# Designing a nanobody against ribosomal protein bL21c

The target is bL21c from Pelagomonadales algae, a protein of the large subunit of the chloroplast ribosome.

Target sequence, possibly a single domain of the protein: MKYAVIEIGGKQLLVEEGKYYATNRLPHKAGSSLSLQRILLCNDKGRRLVGHPYIENLESVEIKATVLEHFKDSKITVFKMKPKKKTRWTKGHRQAQTRIMIDKIETKPN

Starting nanobody (VHH) sequence: QVQLQESGGGLVQPGGSLRLSCAASGTISDRRNEGWYRQAPGKERELVASISSYDSPYYAESVEGRFTISRDNVKNTLYLQMNSLKPEDTAMYYCRDFYYDSWGQGTQVTVSS

Predicted complex (target, then binder):
């Protein structure tokens, strides 16, 4: 099983190959490839690398991702109040976000 | 390394349909993350659709509802069904294997209007 704990967009994510994740807006355009640099832990089919807090030898691990899209998260702040005439429901804060796909998780021998 | 070959492009009228194919050969990962990009003249290559190794599709907003990505893991072939084609869909279409970061040579799609 291949998985890793990464930090991207100011969030820590537990990620697996071939899965999609959302994080805070990243500066890269849709379709861009990323080599992830802030890796806390990587498990590549039982070969485990653990950072303190980040894995320092980035030549020993390769985690690649692709930026899929940028979007704003639709959050609706739910609160109970009687609607005023012609008053719409208050919308919650819409967080600028980026969806990524984890393309590859590999470790390399020393 | 995986080698990719696109086919199925051509000339079509607006509102028409085409199905693109991308045959994979050589070294093929058992965890296939694949996608379609396109490039119109004078523009940068853009992601159109992708499909993860868990069969989770993604579509660019400009093609959502009109295009369908799929694959046949027995034939190692990726497909893009393109319906309701518009002149702005005119581009060279490329398939990509995300694991190996490999690209096909492209197939031209032209929607004449």
């Amino acid at each position: 099983m291949k998985y890793a704990v990464i930090e991207i967009g100011g969030k820590q994510l537990l990620v697996e190959e071939g899965k999609y994740y959302a994080t805070n807006r990243l500066p890269h355009k849709a379709g861009s490839s990323l080599s992830l640099q802030r890796i806390l832990l990587c498990n590549d089919k039982g070969r485990r690398l653990v950072g303190h807090p980040y894995i320092e030898n980035l030549e020993s691990v390769e985690i690649k991702a692709t930026v899929l899209e940028h979007f704003k998260d639709s959050k609706i702040t739910v609160f109970k109040m009687k609607p005023k005439k012609k008053t719409r429901w208050t919308k919650g804060h819409r967080q600028a976000q980026t969806r990524i796909m984890i393309d590859k998780i590999e470790t390399k021998p020393n | 390394q995986v080698q990719l070959q696109e086919s199925g492009g051509g000339l079509v009228q607006p509102g028409g349909s085409l199905r693109l194919s991308c045959a994979a050969s050589g070294t093929i990962s058992d965890r296939r993350n694949e996608g379609w990009y396109r490039q119109a003249p004078g523009k940068e290559r853009e992601l159109v659709a992708s499909i993860s190794s868990y069969d989770s599709p993604y579509y660019a907003e400009s093609v959502e509802g009109r295009f369908t990505i799929s694959r046949d893991n027995v034939k190692n072939t990726l497909y893009l069904q393109m319906n309701s084609l518009k002149p702005e869909d005119t581009a060279m279409y490329y398939c990509r294997d995300f694991y190996y970061d490999s690209w096909g040579q492209g197939t031209q799609v032209t929607v004449s209007s």

The site lies mostly on the target's strands. It offers nonpolar surface at Tyr20, Leu68 and Met101, along with charged residues such as Lys2, Glu17, Lys64, Asp103 and Lys104. The binder faces it with its framework and its three variable loops, CDR1, CDR2 and CDR3. Numbering is sequential along each chain and follows no antibody scheme.

All structures and outcomes here are inferred from computed predictions of the interface, and none is measured. Each step makes one or more substitutions in the incumbent, the best design so far, and is compared with it.

1. What happens when the binder's Asn33, in CDR1, changes to Tyr? The variant is predicted to bind far worse. Asn33 rests against the target's Met101 and hydrogen-bonds to the backbone of Asp103, whereas the tyrosine variant has no reliable placement on the target. A large ring probably cannot fit where the short amide sits, so Asn33 stays.

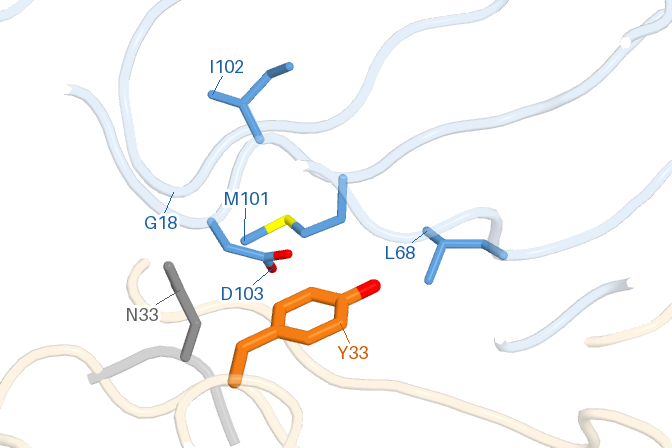
Binder Asn33 to Tyr, with the old side chain gray, the new one orange, and target residues including Met101, Ile102 and Asp103 blue. The close-ups each come from a single predicted structure, whose polar contacts are dashed; the text counts only contacts that most of the models share.

2. How does the binder respond to Tyr99 to Pro in CDR3? This substitution is expected to hurt. Tyr99 lies against the target's Lys104 and hydrogen-bonds to Glu106; with proline, the arrangement of the complex becomes uncertain. Proline lacks tyrosine's reach and hydroxyl and also restricts the backbone, any of which could matter.

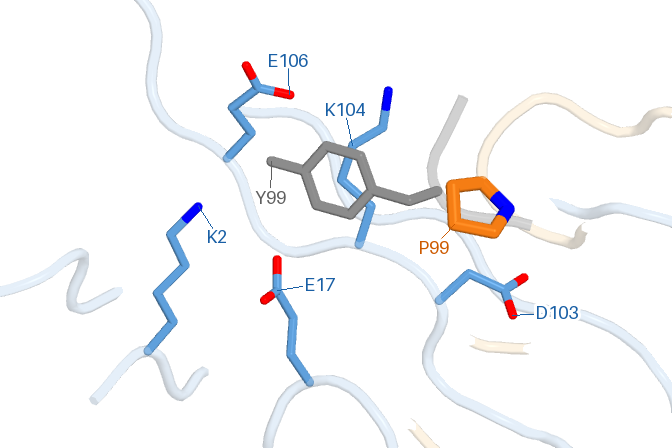
Binder Tyr99 to Pro, shown with the target's Lys2, Lys104 and Glu106.

3. What does Ser50 to Arg do in the binder's CDR2? Predicted binding is worse, and the starting design remains the incumbent. The small serine only grazes the target's Tyr20 and Leu68, and the arginine variant cannot be positioned with confidence. Light contact need not mean spare room: a long, charged side chain may be crowded against this nonpolar surface.

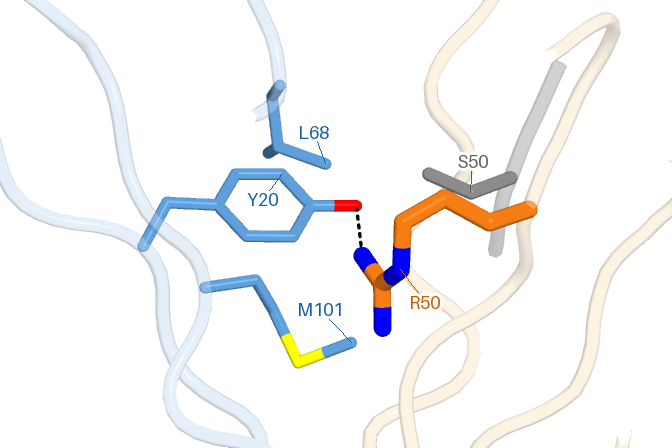
Binder Ser50 to Arg, with the target's Tyr20, Leu68 and Met101.

4. Further along CDR2, how does Tyr58 to Met fare? It is predicted to bind better, and this design becomes the incumbent. The binder's tyrosine contacts the target's Tyr20, Leu68 and Glu69 and hydrogen-bonds to the Leu68 backbone. Methionine keeps the same neighbours without that bond. This suggests that nonpolar packing is what counts here, and that the hydroxyl may not repay the cost of shedding its water.

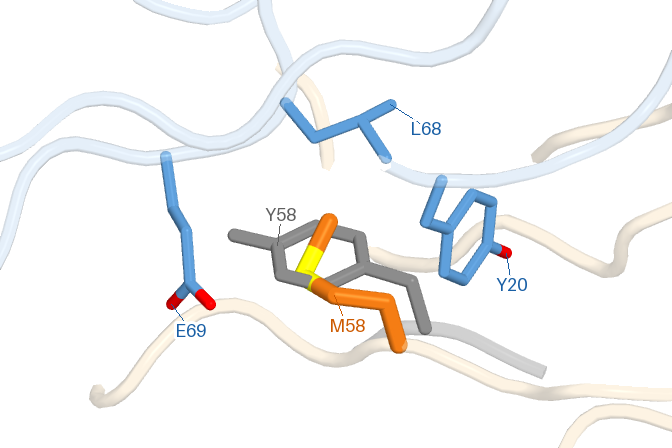
Binder Tyr58 to Met, beside the target's Tyr20, Leu68 and Glu69.

5. What if the binder's Phe98, in CDR3, changes to Lys? The substitution is expected to hurt badly and is dropped. The phenyl ring spans the target's Thr66, Met101 and Asp103, while lysine leaves no dependable picture of the complex. Although lysine could in principle pair with Asp103, a broad nonpolar face seems more useful on this patch.

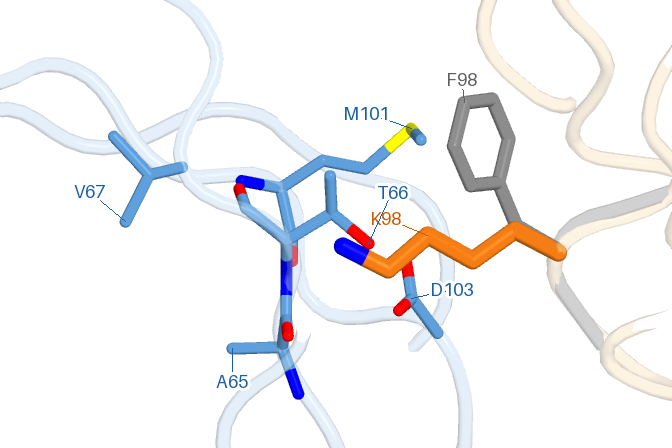
Binder Phe98 to Lys, overlaid on the earlier design's pose, with the target's Thr66, Met101 and Asp103.

6. What is the effect of Ile51 to Pro in the binder's CDR2? The prediction is for much worse binding. Ile51 only brushes the target's Tyr20, so direct contact hardly explains why the variant has no clear position on the target. Proline removes a backbone hydrogen-bond donor and fits poorly in strands, so it may distort the support for CDR2.

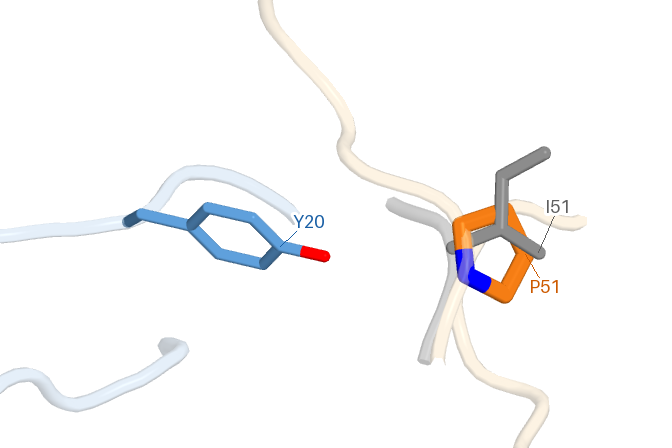
Binder Ile51 to Pro, overlaid on the earlier design's pose, with the target's Tyr20.

7. Back in CDR3, what comes of Tyr99 to Val? This variant is predicted to bind far worse. Valine gives up tyrosine's contacts with the target's Lys104 and Glu106 and scarcely reaches Lys64. The binder's Phe98 also shifts from target Asp103 toward Leu68, and binder Arg96 leaves target Ser33 to take over binder Tyr37's hydrogen bond to the target's Gly31 backbone. Like proline, valine appears too short to stand in for the ring.

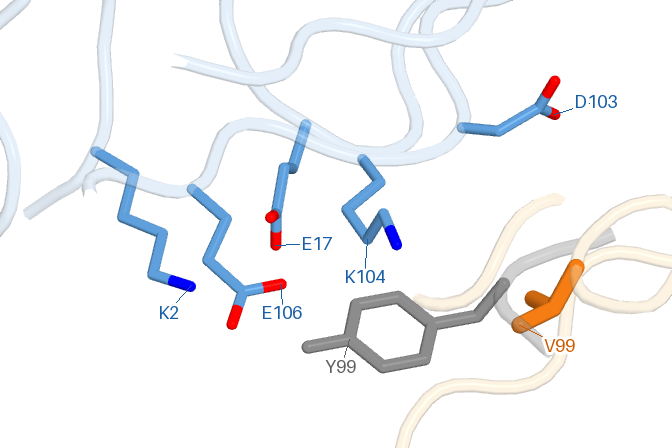
Binder Tyr99 to Val, with the target's Asp103, Lys104 and Glu106.

8. How does Asn33 to Ser, in the binder's CDR1, compare with the incumbent? Predicted binding is about the same, so Asn33 is kept. Both side chains sit against the target's Met101, and in the variant the binder's Ser53 gains packing and a backbone hydrogen bond with target Gly18, to no net benefit. Together with step 1, this suggests that position 33 accepts small polar residues but has limited space.

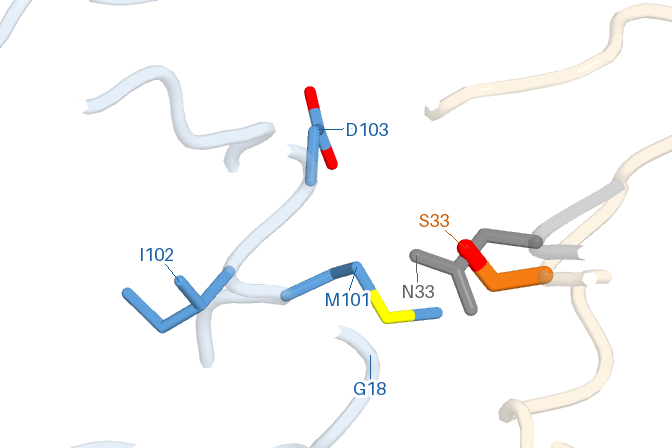
Binder Asn33 to Ser, with the target's Gly18, Met101 and Asp103.

9. What happens when Asp30 to Ser and Arg31 to Lys in CDR1 accompany Ser56 to Glu and Met58 to Phe in CDR2? The combination is expected to help, and all four enter the incumbent. Binder position 30 has no lasting target contact either way, and position 31 loses a faint one with target Glu17. Glu56 preserves serine's packing and backbone hydrogen bond with target Tyr20, while Phe58, nonpolar like methionine, still meets the target's Tyr20, Leu68 and Glu69. Such similar contacts do not explain the gain, and no single substitution can take the credit.

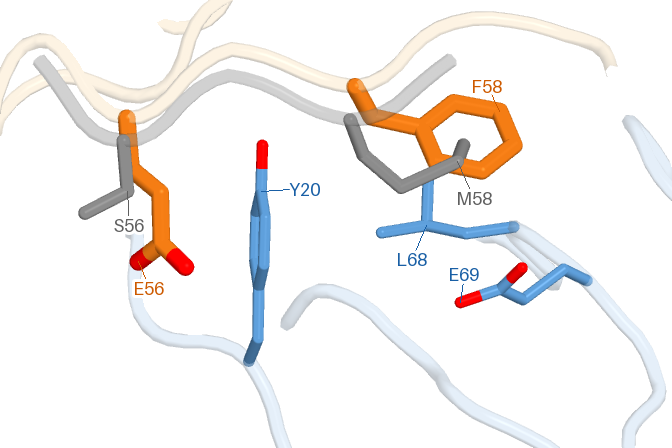
Binder Met58 to Phe and Ser56 to Glu, with the target's Tyr20, Leu68 and Glu69.

10. How does Ser50 to Asp play out in the binder's CDR2? Binding is predicted to be far worse. Serine lightly touches the target's Tyr20 and Leu68, and with aspartate no trustworthy complex emerges. Aspartate is much smaller than the arginine of step 3, so the shared problem may be a charge shut away from water beside nonpolar residues.

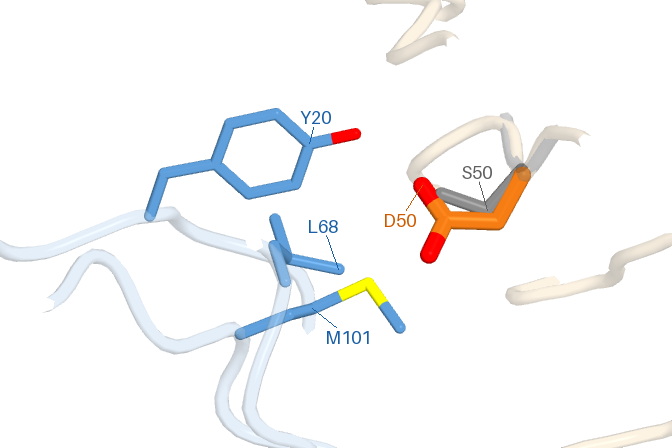
Binder Ser50 to Asp, overlaid on the earlier design's pose, with the target's Tyr20, Leu68 and Met101.

11. And Phe98 to Ser, in the binder's CDR3? It is expected to hurt, so Phe98 stays. Serine touches the target's Asp103 and hydrogen-bonds to it, but loses the ring's contacts with Thr66 and Met101. In the binder's framework, Tyr37 loses its hydrogen bond to target Gly31, Leu47 its packing there, and Glu44 its salt bridge to target Lys29. Binder Lys31 pairs with target Glu17 but approaches the like charge of target Lys2. The new polar contacts apparently cannot replace what is lost.

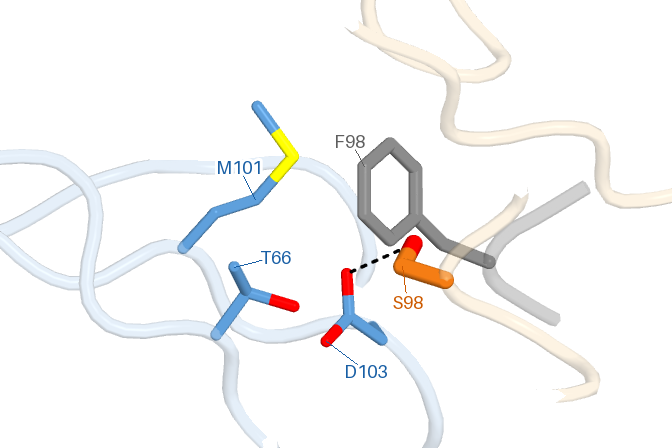
Binder Phe98 to Ser, with the target's Thr66, Met101 and Asp103.

12. What follows from Glu34 to Met in the binder's CDR1? The design is predicted to bind far better and becomes the incumbent. Neither side chain makes steady contact with the target, so the effect seems indirect. The neighbouring binder residue Asn33 gains hydrogen bonds to the target's Asp103 and the backbone of Ile102, and binder Tyr99 gains one to target Lys2. Methionine may pack into the nanobody's own body more comfortably than a charged glutamate, steadying the loops.

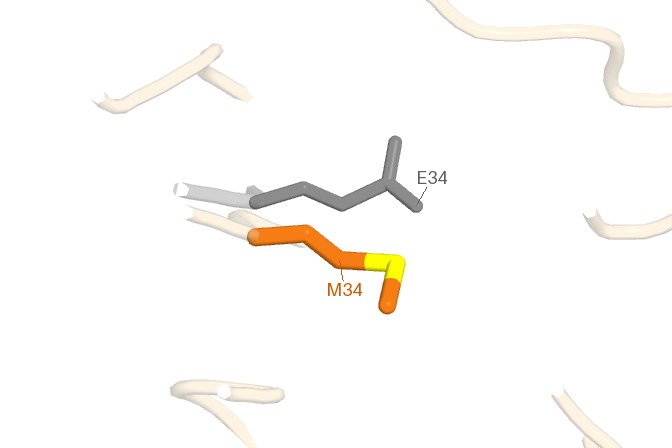
Binder Glu34 to Met, with no target residue close enough to be drawn.

13. With Met34 in place, what does Ser50 to Asp do in CDR2? Once again it is expected to hurt greatly. The binder's Ser50 now sits against the target's Met101, while the aspartate variant has no convincing placement. Getting the same result in two backgrounds strengthens the inference that this spot disfavors charge.

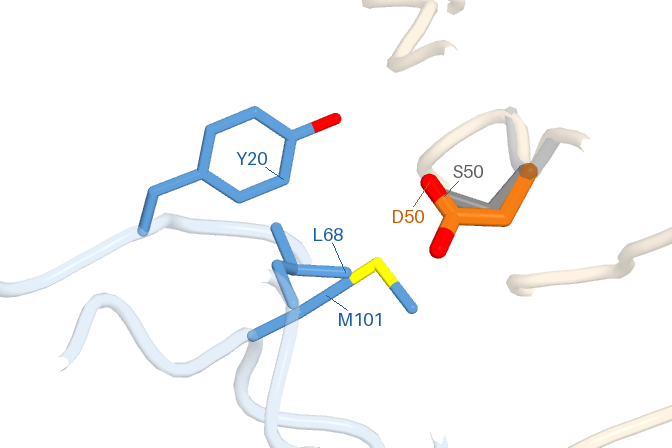
Binder Ser50 to Asp, superimposed on the earlier design's pose, with the target's Tyr20, Leu68 and Met101.

14. What about Ser50 to Ala at the same position? Predicted binding is essentially unchanged, and the incumbent keeps serine. Alanine contacts the target's Met101 just as serine does. Elsewhere, binder Phe58 gains contact with target Tyr20, and binder Tyr99 adds packing with target Glu17 and a backbone hydrogen bond to Lys104, while binder Ser52 loses target Gly18. The hydroxyl seems dispensable, provided the residue stays small and neutral.

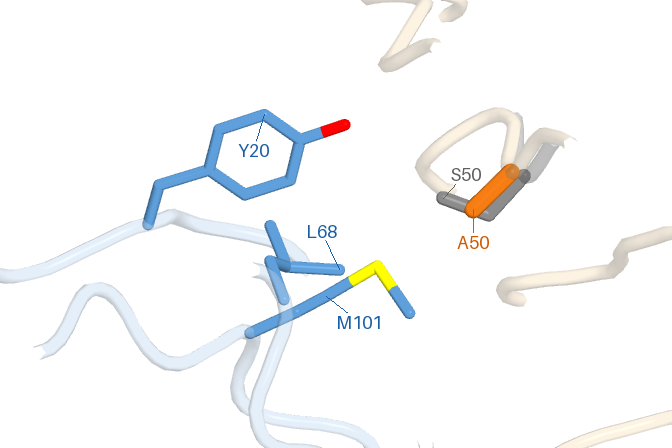
Binder Ser50 to Ala, with the target's Tyr20, Leu68 and Met101.

15. How do Ser53 to Trp, Pro57 to Ser and Phe58 to Tyr in CDR2 fare alongside Tyr99 to Arg in CDR3? The variant is predicted to bind much worse. The binder's Trp53 lies against target Glu17, which serine only skims, and position 57 still just brushes target Tyr20. Tyr58 adds a hydrogen bond to the target's Leu68 backbone. Arg99 trades tyrosine's contacts with the target's Lys2, Lys64 and Lys104 for salt bridges to Glu17 and Glu106, bringing its positive charge near Lys2. Repulsion and lost ring packing may outweigh the new bonds, but the four effects cannot be separated.

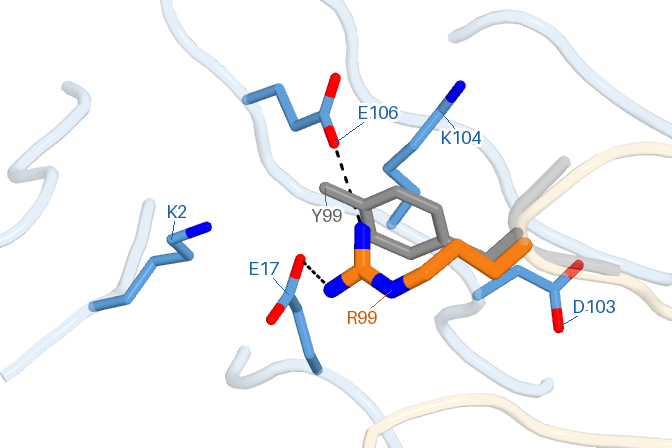
Binder Tyr99 to Arg, with the target's Lys2, Glu17, Lys104 and Glu106.

16. What results from Ser53 to Gly in CDR2, plus Phe98 to Tyr, Tyr99 to Gly and Asp101 to Glu in CDR3? The set is expected to hurt severely, and the binder's position becomes uncertain. In the incumbent, Ser53 and Asp101 make only marginal target contact, whereas Phe98 and Tyr99 are closely engaged. Losing the Tyr99 ring would fit earlier steps, and glycines may loosen the loops, though neither cause is isolated.

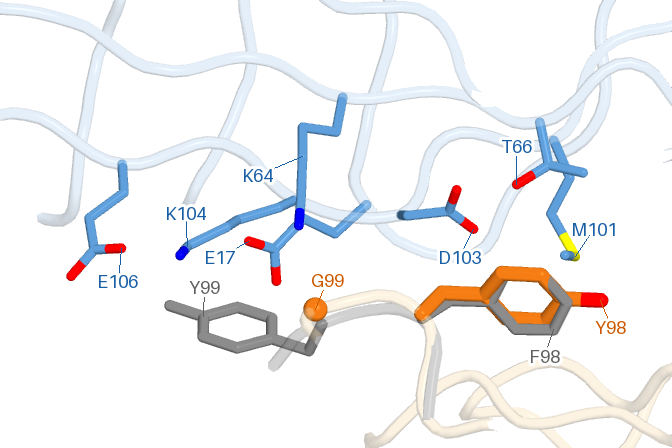
Binder Phe98 to Tyr and Tyr99 to Gly, overlaid on the earlier design's pose, with the target's Thr66, Met101 and Lys104.

17. What if Phe58 to Val in CDR2 joins Arg96 to Gln, Phe98 to Tyr and Tyr99 to Trp in CDR3? Predicted binding is far worse, and the incumbent stands. With no reliable complex, the new contacts are unknown. Valine may cover the target's Leu68 and Glu69 less well, and the enlarged CDR3 side chains may not fit against target Met101 and Lys104. Binder Arg96 only grazes the target's Gly31, Ser33 and Thr66, but its replacement could also contribute.

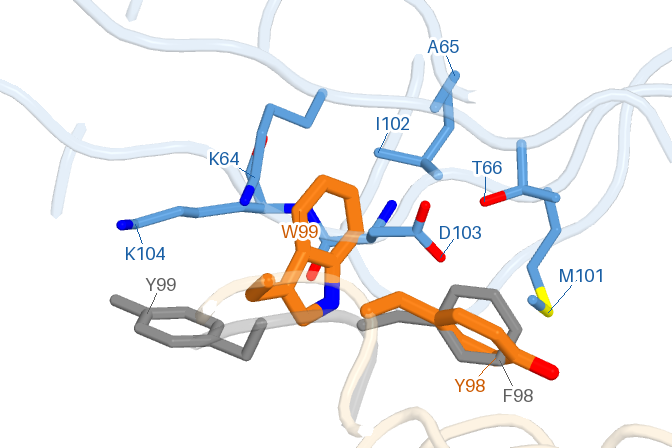
Binder Tyr99 to Trp and Phe98 to Tyr, overlaid on the earlier design's pose, with the target's Lys64, Met101 and Lys104.

The best design overall comes from step 12 and is predicted to bind far better than the start, with a confidently modelled interface. It carries Asp30 to Ser, Arg31 to Lys, Glu34 to Met, Ser56 to Glu and Tyr58 to Phe.

Final sequence: QVQLQESGGGLVQPGGSLRLSCAASGTISSKRNMGWYRQAPGKERELVASISSYDEPFYAESVEGRFTISRDNVKNTLYLQMNSLKPEDTAMYYCRDFYYDSWGQGTQVTVSS

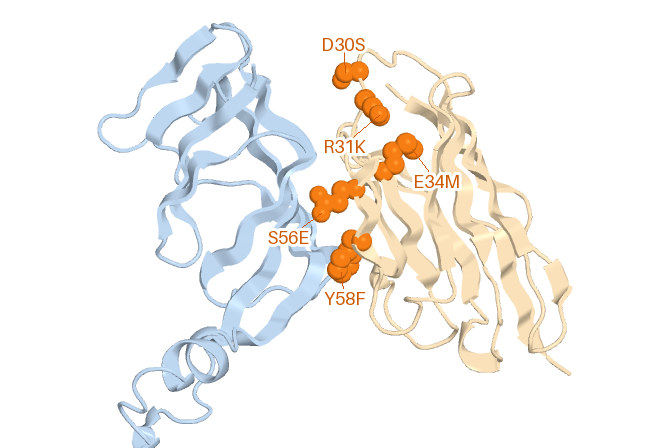
The whole final complex, with the target pale blue, the binder pale orange, and side chains that differ from the start as orange spheres.

What does this target want from a binder? The predictions favor two aromatic residues in CDR3: Phe98 across the target's Thr66, Met101 and Asp103, and Tyr99 against target Lys104, with a hydrogen bond to Lys2 and a backbone one to Lys64. They also favor a sizeable nonpolar residue, Phe or Met, at binder position 58 over the target's Leu68 and Glu69. Beside target Met101 they prefer small, neutral side chains: Asn or Ser at binder position 33, and Ser or Ala at 50. Behind the interface, they strongly favor Met over Glu at binder position 34.

In the modelled complex, the binder's Ser52, Tyr54 and Glu56 line the target's strand from Gly18 to Tyr20. Framework residues Tyr37 and Leu47 meet target Gly31, and Glu44 pairs with target Lys29. None of these is varied alone, so their individual importance is unknown.

The predictions disfavor a bulky ring at binder position 33, charge at 50, proline at 51, and removal of either ring at 98 or 99, even where the replacement brings a new polar contact.